Client: I have a minibinder of 84 residues and want to know which changes make it better against its target, the NERD domain-containing protein from Actinoplanes. The target sequence may be only one domain of the full protein.
Target sequence: MPDSRGRWRPFRREATKVRELPSLGPAWHIVDWTPPRDFDEPIADRFLAIGPGGVFSVLVVAHGRTRVLLAGDVIQSEGKRYTYVHEARRSAQEVSRQFSTVIGHNVPVTAVLVLDGDGVISVHGLPKDCLVATGPELDRLLLATGARISAGTAGKLARAARWLPRPGVPPS
Starting binder: SSDDEEKEKLAKKLAKAFDDFLKSKDKDGKFSKEPMKKLKKEVKKLLKFLKKKNLAIVFKFKGQRFFNLILIALNIYKFYEKFF

Modelled complex:
Amino acid sequence: MPDSRGRWRPFRREATKVRELPSLGPAWHIVDWTPPRDFDEPIADRFLAIGPGGVFSVLVVAHGRTRVLLAGDVIQSEGKRYTYVHEARRSAQEVSRQFSTVIGHNVPVTAVLVLDGDGVISVHGLPKDCLVATGPELDRLLLATGARISAGTAGKLARAARWLPRPGVPPS
Amino acid sequence: SSDDEEKEKLAKKLAKAFDDFLKSKDKDGKFSKEPMKKLKKEVKKLLKFLKKKNLAIVFKFKGQRFFNLILIALNIYKFYEKFF
Repeated sequence: MPDSRGRWRPFRREATKVRELPSLGPAWHIVDWTPPRDFDEPIADRFLAIGPGGVFSVLVVAHGRTRVLLAGDVIQSEGKRYTYVHEARRSAQEVSRQFSTVIGHNVPVTAVLVLDGDGVISVHGLPKDCLVATGPELDRLLLATGARISAGTAGKLARAARWLPRPGVPPS
Repeated sequence: SSDDEEKEKLAKKLAKAFDDFLKSKDKDGKFSKEPMKKLKKEVKKLLKFLKKKNLAIVFKFKGQRFFNLILIALNIYKFYEKFF
């Protein structure tokens, strides 16, 4: 049954979650990046995916059975406009700044917005600095980014990521 | 309509180009340049057509793998765009 906030997961997907990416090999690392739940935020999942393709900051938006329109930076559903593309970009920029500070050089981070749900998605234009995927296709997207860093480098970055403060958590 | 037929033709060509690109991955995880150039060409053709006709790409629940591959192909093109 859907929860009271309108988020609904199809029963065919109950055995997996978006962050559970079994097709990725051991060179990929998933790091939880979920801030403390905000009272006014819709339910969203956040994690980092770090592997041969680089560092990806992933924001997952569950849209249930609702129809979603993607037009550039605008997500529209049920007559409302949402800023999830901007949120995904901002999160990636923040992760890049934190990584770059700890590592001592620029660490690029790619923003990824995942639209997870059973509703129809209409794409009229993709955003410029944010990749967009559906839940079922995220692993294939990540695998298609190639081998841009070594497995050793990915592992080092993943270990460093576990030391970084999560968004919205006080530094102490 | 003829716009719907052309949209599907371009989408099928893009899907094939993306499949060829994926198959070009070697044991070291590197992709071949010629399939990547072909993918870039097919993405540009589809995007120009959709923009000119003000058409959308629609992805449905249990969506056909064909159209899901198109979304991935468009994202991969964007990921590599700064290298073209």
How does the starting design sit on the target?

Consultant: One caution first: the structures and the changes in binding discussed here all come from computation, and none has been measured. In the starting model, the binder's helix 3 does most of the work. Its L71, L74, I76 and F79 lie against a largely apolar part of the target that includes L126, L131, A133, L141, A144 and T145. Its N75 makes a side-chain hydrogen bond to the backbone of the target's V132, and its K78 does the same to P127 and C130. Beside the helix, a binder strand runs along the target's edge, where I57 and F59 pair backbone to backbone with V123 and I121. An early loop adds K25, which bonds to the backbone of L143, and F31, which rests on A144 and G146. Each candidate is one or two replacements on the best design so far, which I call the parent.

Client: The first candidate carries I72L and K78Q, both on helix 3. I only have budget for variants that improve binding. Does this pair qualify?

Consultant: It qualifies; predicted binding goes up by a large margin, and this becomes the parent. I72 touches the target's E137 and L141, while L72 lies on R140 and L141, so that position stays apolar. K78 touches L126 and bonds to the backbone of P127 and C130; Q78 keeps the P127 bond and rests on L131. The strand region also resettles: F59 gives up its contacts with I121 and V123, and the binder's F67 and I57 now cover that ground. That fuller use of F67 may be part of the gain, but the two replacements come together, so neither can be credited alone.

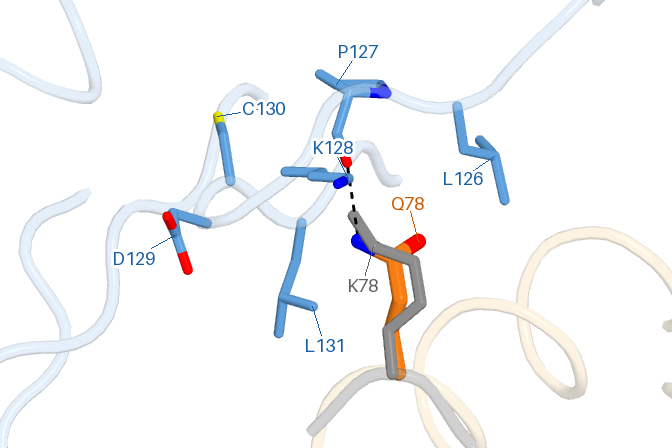
Close-up of K78Q near the target's L126, P127, D129 and L131, with the old side chain in gray, the new one in orange and the target's residues in blue. Here and below, any dashes link polar atoms that lie close in one sampled model; the discussion ignores those that don't recur across predictions.

Client: Next, L74F with Q78E, again on helix 3. Would you expect these to loosen the binder's hold on the target?

Consultant: Yes, the hold is predicted to loosen greatly, so the parent stays. F74 still rests on the target's L126, as L74 does. Q78 bonds to the backbone of P127, whereas E78 bonds to the backbone of D129 and brings its negative charge close to that acidic residue. Repulsion between like charges is a plausible reason, though the larger F74 could also contribute.

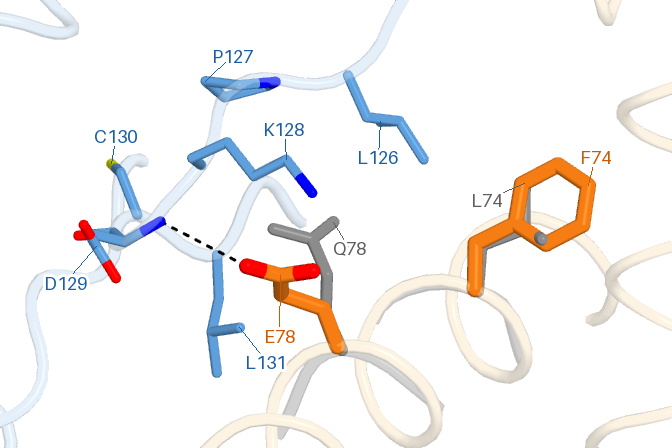
Close-up of Q78E and L74F near the target's L126, P127, D129 and L131.

Client: True or false: with L47Q, on helix 2, the binder no longer binds the target as well as the parent.

Consultant: True; it is predicted to bind far less well, and the parent is kept. Neither L47 nor Q47 has a steady contact with the target. N75 even gains contact with L131 and V132, and Q78 gains a bond to the backbone of D129, so the interface doesn't explain the loss. An apolar leucine away from the target may help hold the binder's own fold together, which a polar glutamine would do less well.

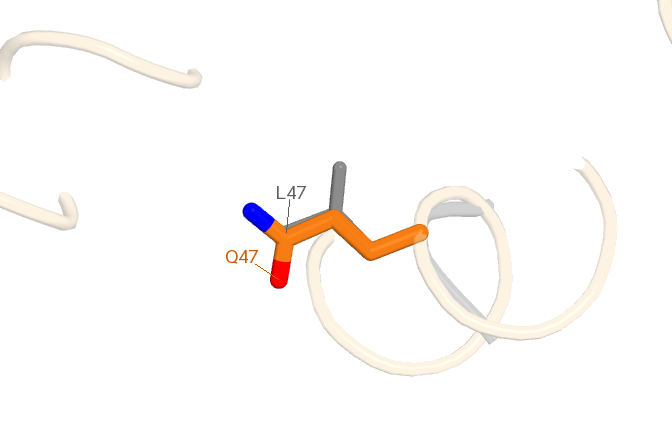
Close-up of L47Q, with no target residue close enough to be drawn.

Client: A56Q is in the loop just before the strand. Does it qualify as an improvement?

Consultant: It doesn't; predicted binding drops sharply, and the parent is unchanged. A56 and Q56 both touch the target's H124, so the difference shows up nearby. F59 returns to I121 and V123, while I57 and F67 lose their packing there. The longer, polar side chain may not fit this spot without shifting the strand.

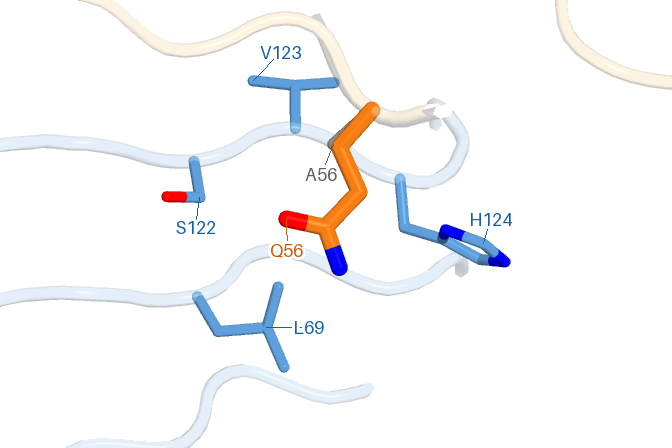
Close-up of A56Q near the target's S122, V123 and H124.

Client: F79L is toward the end of helix 3. Would you expect it to loosen the hold?

Consultant: Yes, considerably, by the model's estimate, so the parent stands. F79 reaches the target's F56, L131, T145 and R148, whereas L79 keeps only T145. F67 also comes away from I121 and V123. The likely reason is size: leucine is smaller and has no aromatic ring to cover the same surface.

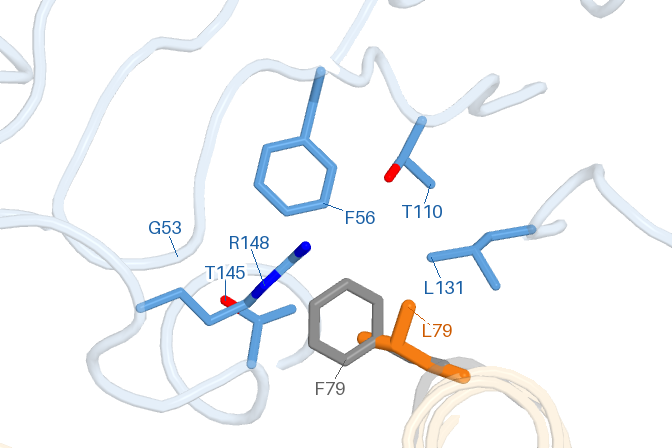
Close-up of F79L near the target's F56, L131, T145 and R148.

Client: True or false: with G29I, in the early loop, the binder no longer binds as well as the parent.

Consultant: True; the prediction is much weaker binding, and the parent remains. G29 only grazes the target's G146 and A147, and I29 has no lasting contact at all. Elsewhere, F67 leaves I121 and V123, and the binder's R65 ends up near the target's R140, two positive charges close together. Glycine has no side chain, so a bulky one here probably disturbs the close approach of the loop.

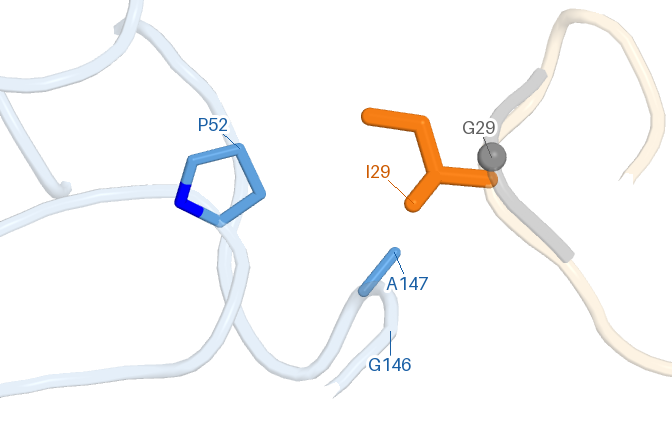
Close-up of G29I near the target's G146 and A147.

Client: L72Q revisits a position already changed once. Is it worth the budget?

Consultant: It isn't; predicted binding falls a long way, and L72 stays in the parent. L72 lies on the target's R140 and L141. Q72 turns to E137 instead, touching it and bonding to both its side chain and its backbone. The new hydrogen bonds apparently don't make up for the lost apolar contact with L141.

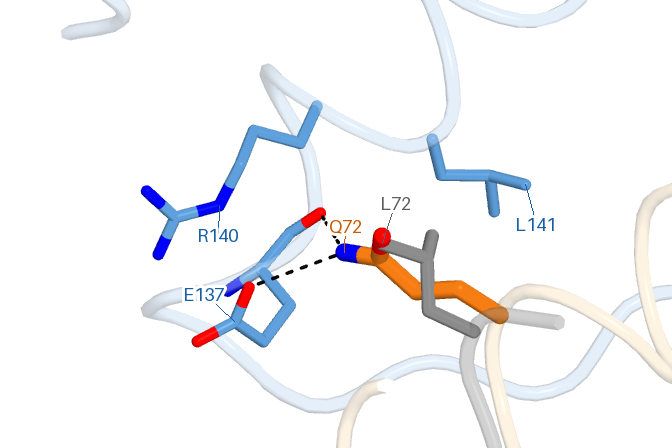
Close-up of L72Q near the target's E137, R140 and L141.

Client: What about F67L, near the start of helix 3: does it loosen the hold?

Consultant: Yes, the predicted loss is large, so F67 is retained. F67 packs against the target's I121 and V123, and L67 makes no steady contact with the target. N75 gains L131 and F79 gains T110, but that doesn't rescue the candidate. Leucine is apolar too, so the shortfall is more likely one of size and aromatic surface.

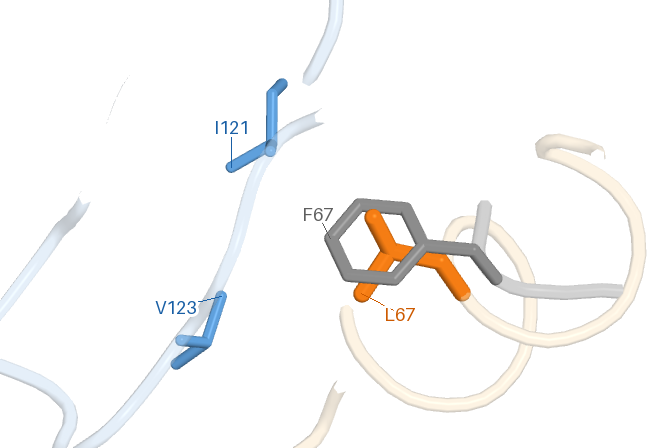
Close-up of F67L near the target's I121 and V123.

Client: K38E and L46F are both on helix 2. True or false: with this pair, the binder no longer binds as well as the parent.

Consultant: True; it is predicted to bind less well, a clear drop though not among the largest, and the parent is kept. None of the side chains involved, old or new, has a steady contact with the target. The change appears at a distance, where I57 and F67 lose their packing on V123 and F67 also loses I121. The contacts don't show why, nor which replacement is responsible.

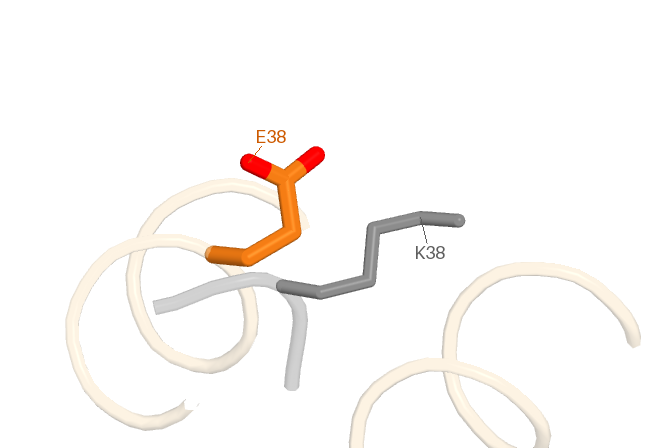
Close-up of K38E, with no target residue close enough to be drawn.

Client: Q64N shortens a side chain at the start of helix 3. Does it qualify?

Consultant: It doesn't; predicted binding drops steeply, and the parent is unchanged. Q64 sits lightly against the target's D118 and G119, and N64 has no steady contact. The strand shifts as well, with F59 back on V123 and F67 off both I121 and V123. Asparagine has the same polar group on a shorter chain, so reach is the probable problem.

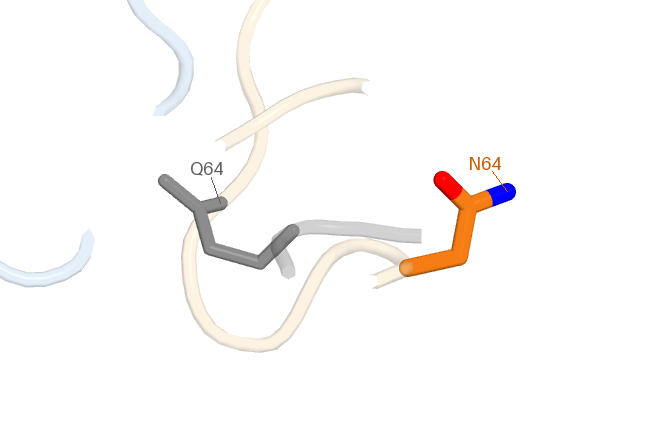
Close-up of Q64N, with the old binder laid onto the new pose and no target residue close enough to be drawn.

Client: N75S is in the middle of helix 3. Would you expect it to loosen the hold?

Consultant: No, it is predicted to tighten it, a clear gain, and this candidate becomes the parent. N75 and S75 both make a side-chain hydrogen bond to the backbone of the target's V132. Around S75, L71 now packs on V132, L72 adds E137, and Q64 bonds to the backbone of G117. A smaller polar side chain may keep the bond while letting its neighbors settle closer.

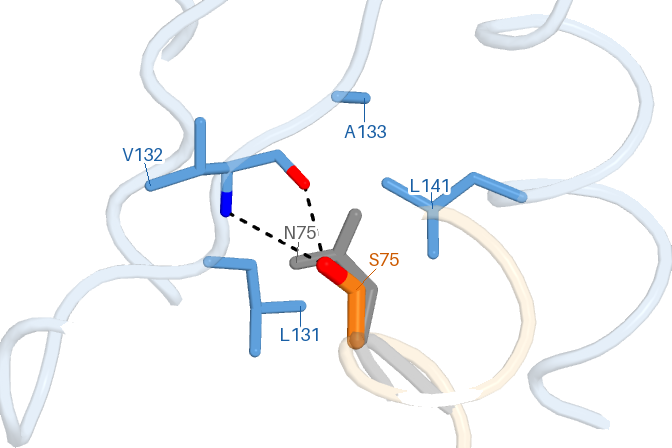
Close-up of N75S near the target's L131, V132, A133 and L141.

Client: Working from that new parent, true or false: with I57V, in the strand, the binder no longer binds as well.

Consultant: True; predicted binding is far weaker, so the parent holds. I57 and V57 both pair backbone to backbone with the target's V123, but only I57 also packs its side chain there. F67 loses I121 and V123 too, and Q64 loses its bond to G117. Valine is slightly smaller than isoleucine, which may leave V123 poorly covered.

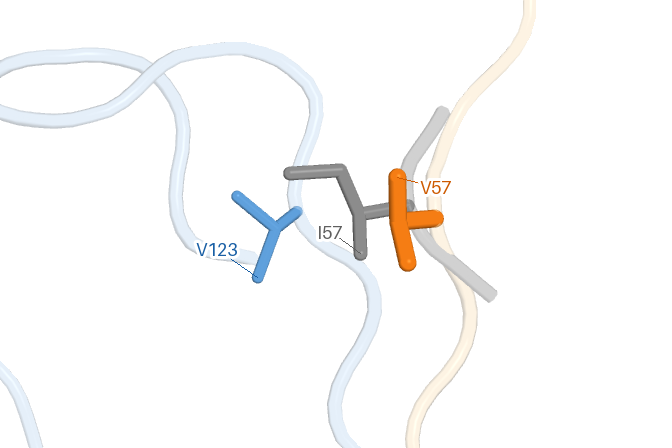
Close-up of I57V near the target's V123.

Client: The next candidate joins L71F and F83N, both on helix 3. Does it qualify?

Consultant: It doesn't; a large drop is predicted, and the parent stays. L71 lies on the target's V132 and A133, and F71 spreads further, to V123 and T134. F83 packs on R148, and N83 still touches it and adds a hydrogen bond. Locally both positions look at least as well connected, yet Q64 loses its bond to G117. The contacts don't account for so large a loss, and the pair can't be separated.

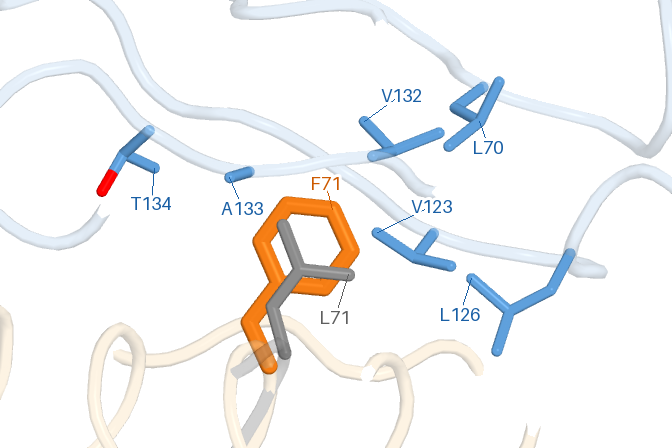
Close-up of L71F near the target's V123, V132, A133 and T134.

Client: Would you expect K25I, in the early loop, to loosen the hold?

Consultant: Yes, and the predicted loss is large, so K25 remains. K25 makes a side-chain hydrogen bond to the backbone of the target's L143. I25 packs on A144 instead, while F31 loses A144 and G146, and I57 loses its packing on V123. Isoleucine has no polar group to replace that bond, which probably matters here.

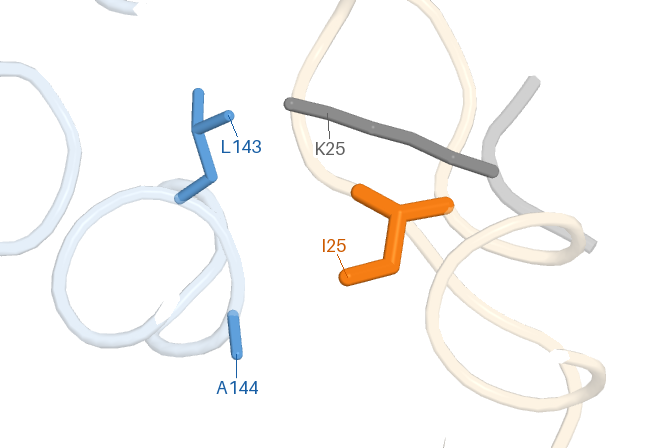
Close-up of K25I near the target's L143 and A144.

Client: A56P and F79W return to two positions already tried. True or false: with this pair, the binder no longer binds as well as the parent.

Consultant: False; it is predicted to bind about as well, but with no gain the parent isn't replaced. P56 keeps the contact with the target's H124. W79 keeps F56, L131, T145 and R148, and adds T110 and a bond to the backbone of T145. Against that, F31 loses G146, N68 loses E137 and I76 loses L141. These changes may roughly cancel, though the pair hides what each does alone.

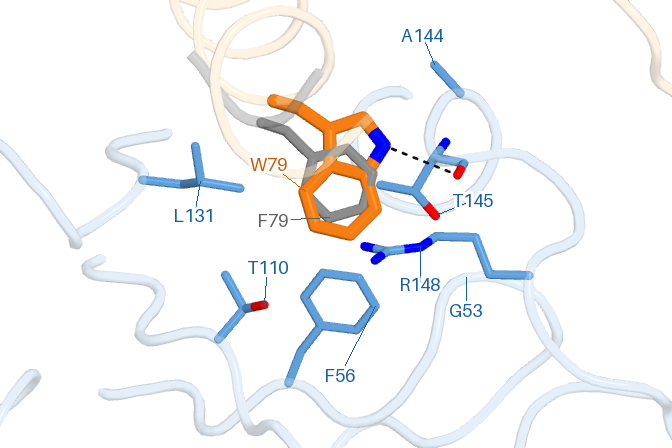
Close-up of F79W near the target's F56, T110, L131, T145 and R148.

Client: Last on my list is G29M. Does it qualify?

Consultant: It doesn't; predicted binding falls far below the parent. M29 gains more local contact than G29 has, packing on the target's A147 and pairing with it backbone to backbone. But K25 loses its bond to L143, and Q64 loses its bond to G117. As with G29I, a bulky side chain in place of glycine seems to cost more than it brings.

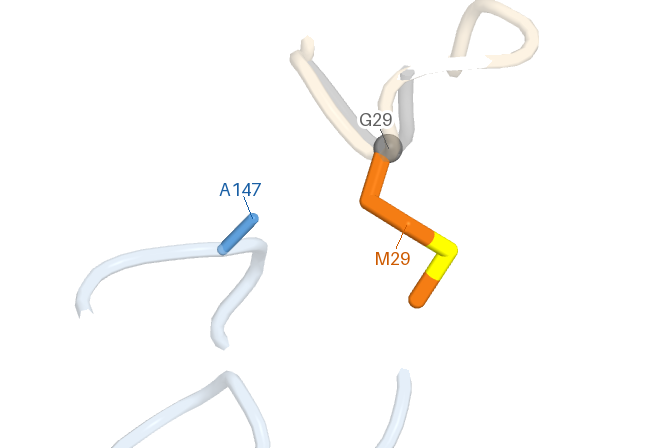
Close-up of G29M near the target's A147.

Client: So which design comes out best?

Consultant: The parent that came from N75S. It differs from the starting design by I72L, K78Q and N75S, and is predicted to bind far better than that design.
Final binder: SSDDEEKEKLAKKLAKAFDDFLKSKDKDGKFSKEPMKKLKKEVKKLLKFLKKKNLAIVFKFKGQRFFNLILLALSIYQFYEKFF

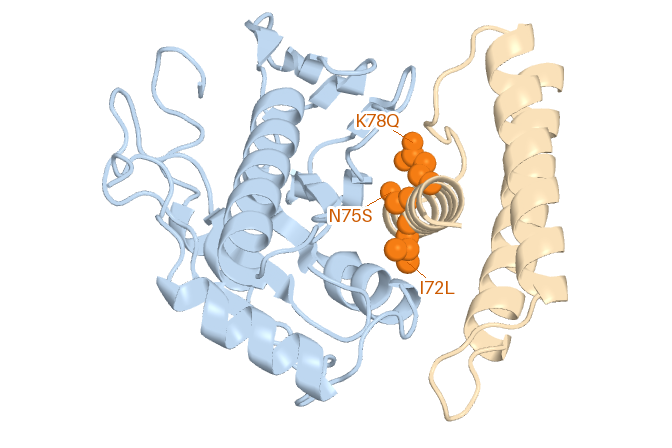
The whole final complex, with the target in pale blue, the binder in pale orange, and the side chains that differ from the start shown as orange spheres.

Client: What does this target want from a binder?

Consultant: The predictions favor a helix with an apolar face, flanked by a well-fitted strand. On helix 3, F67 should stay a phenylalanine to cover the target's I121 and V123, since leucine is too small. Position 79 needs a large aromatic for F56, L131, T145 and R148: leucine does badly, while tryptophan held level, though only alongside A56P. Position 72 calls for an apolar side chain against L141, and glutamine fails there. L71 suits V132 and A133; phenylalanine was tried only together with F83N, so its own effect is open.

Polar side chains belong where they meet the target's backbone. Serine at 75 bonds to V132 and is favored over the larger asparagine. Q64 needs its full length to reach the loop at G117 and D118, and K25 needs its polar end for L143. At 78, near D129, glutamine appears in the best design and a negative charge looks risky, but both changes there came with a partner.

In the strand, I57 is preferred to valine against V123. Position 56, facing H124, accepts alanine but not glutamine; proline is unproven on its own. G29 should stay glycine, as both bulky replacements do badly. Finally, leave L47 apolar even though it never touches the target, and treat changes elsewhere on helix 2 with caution. Across many of the weaker candidates, F67 comes off I121 and V123, so that contact is a useful one to check in any new model, though some candidates are predicted to fail without losing it.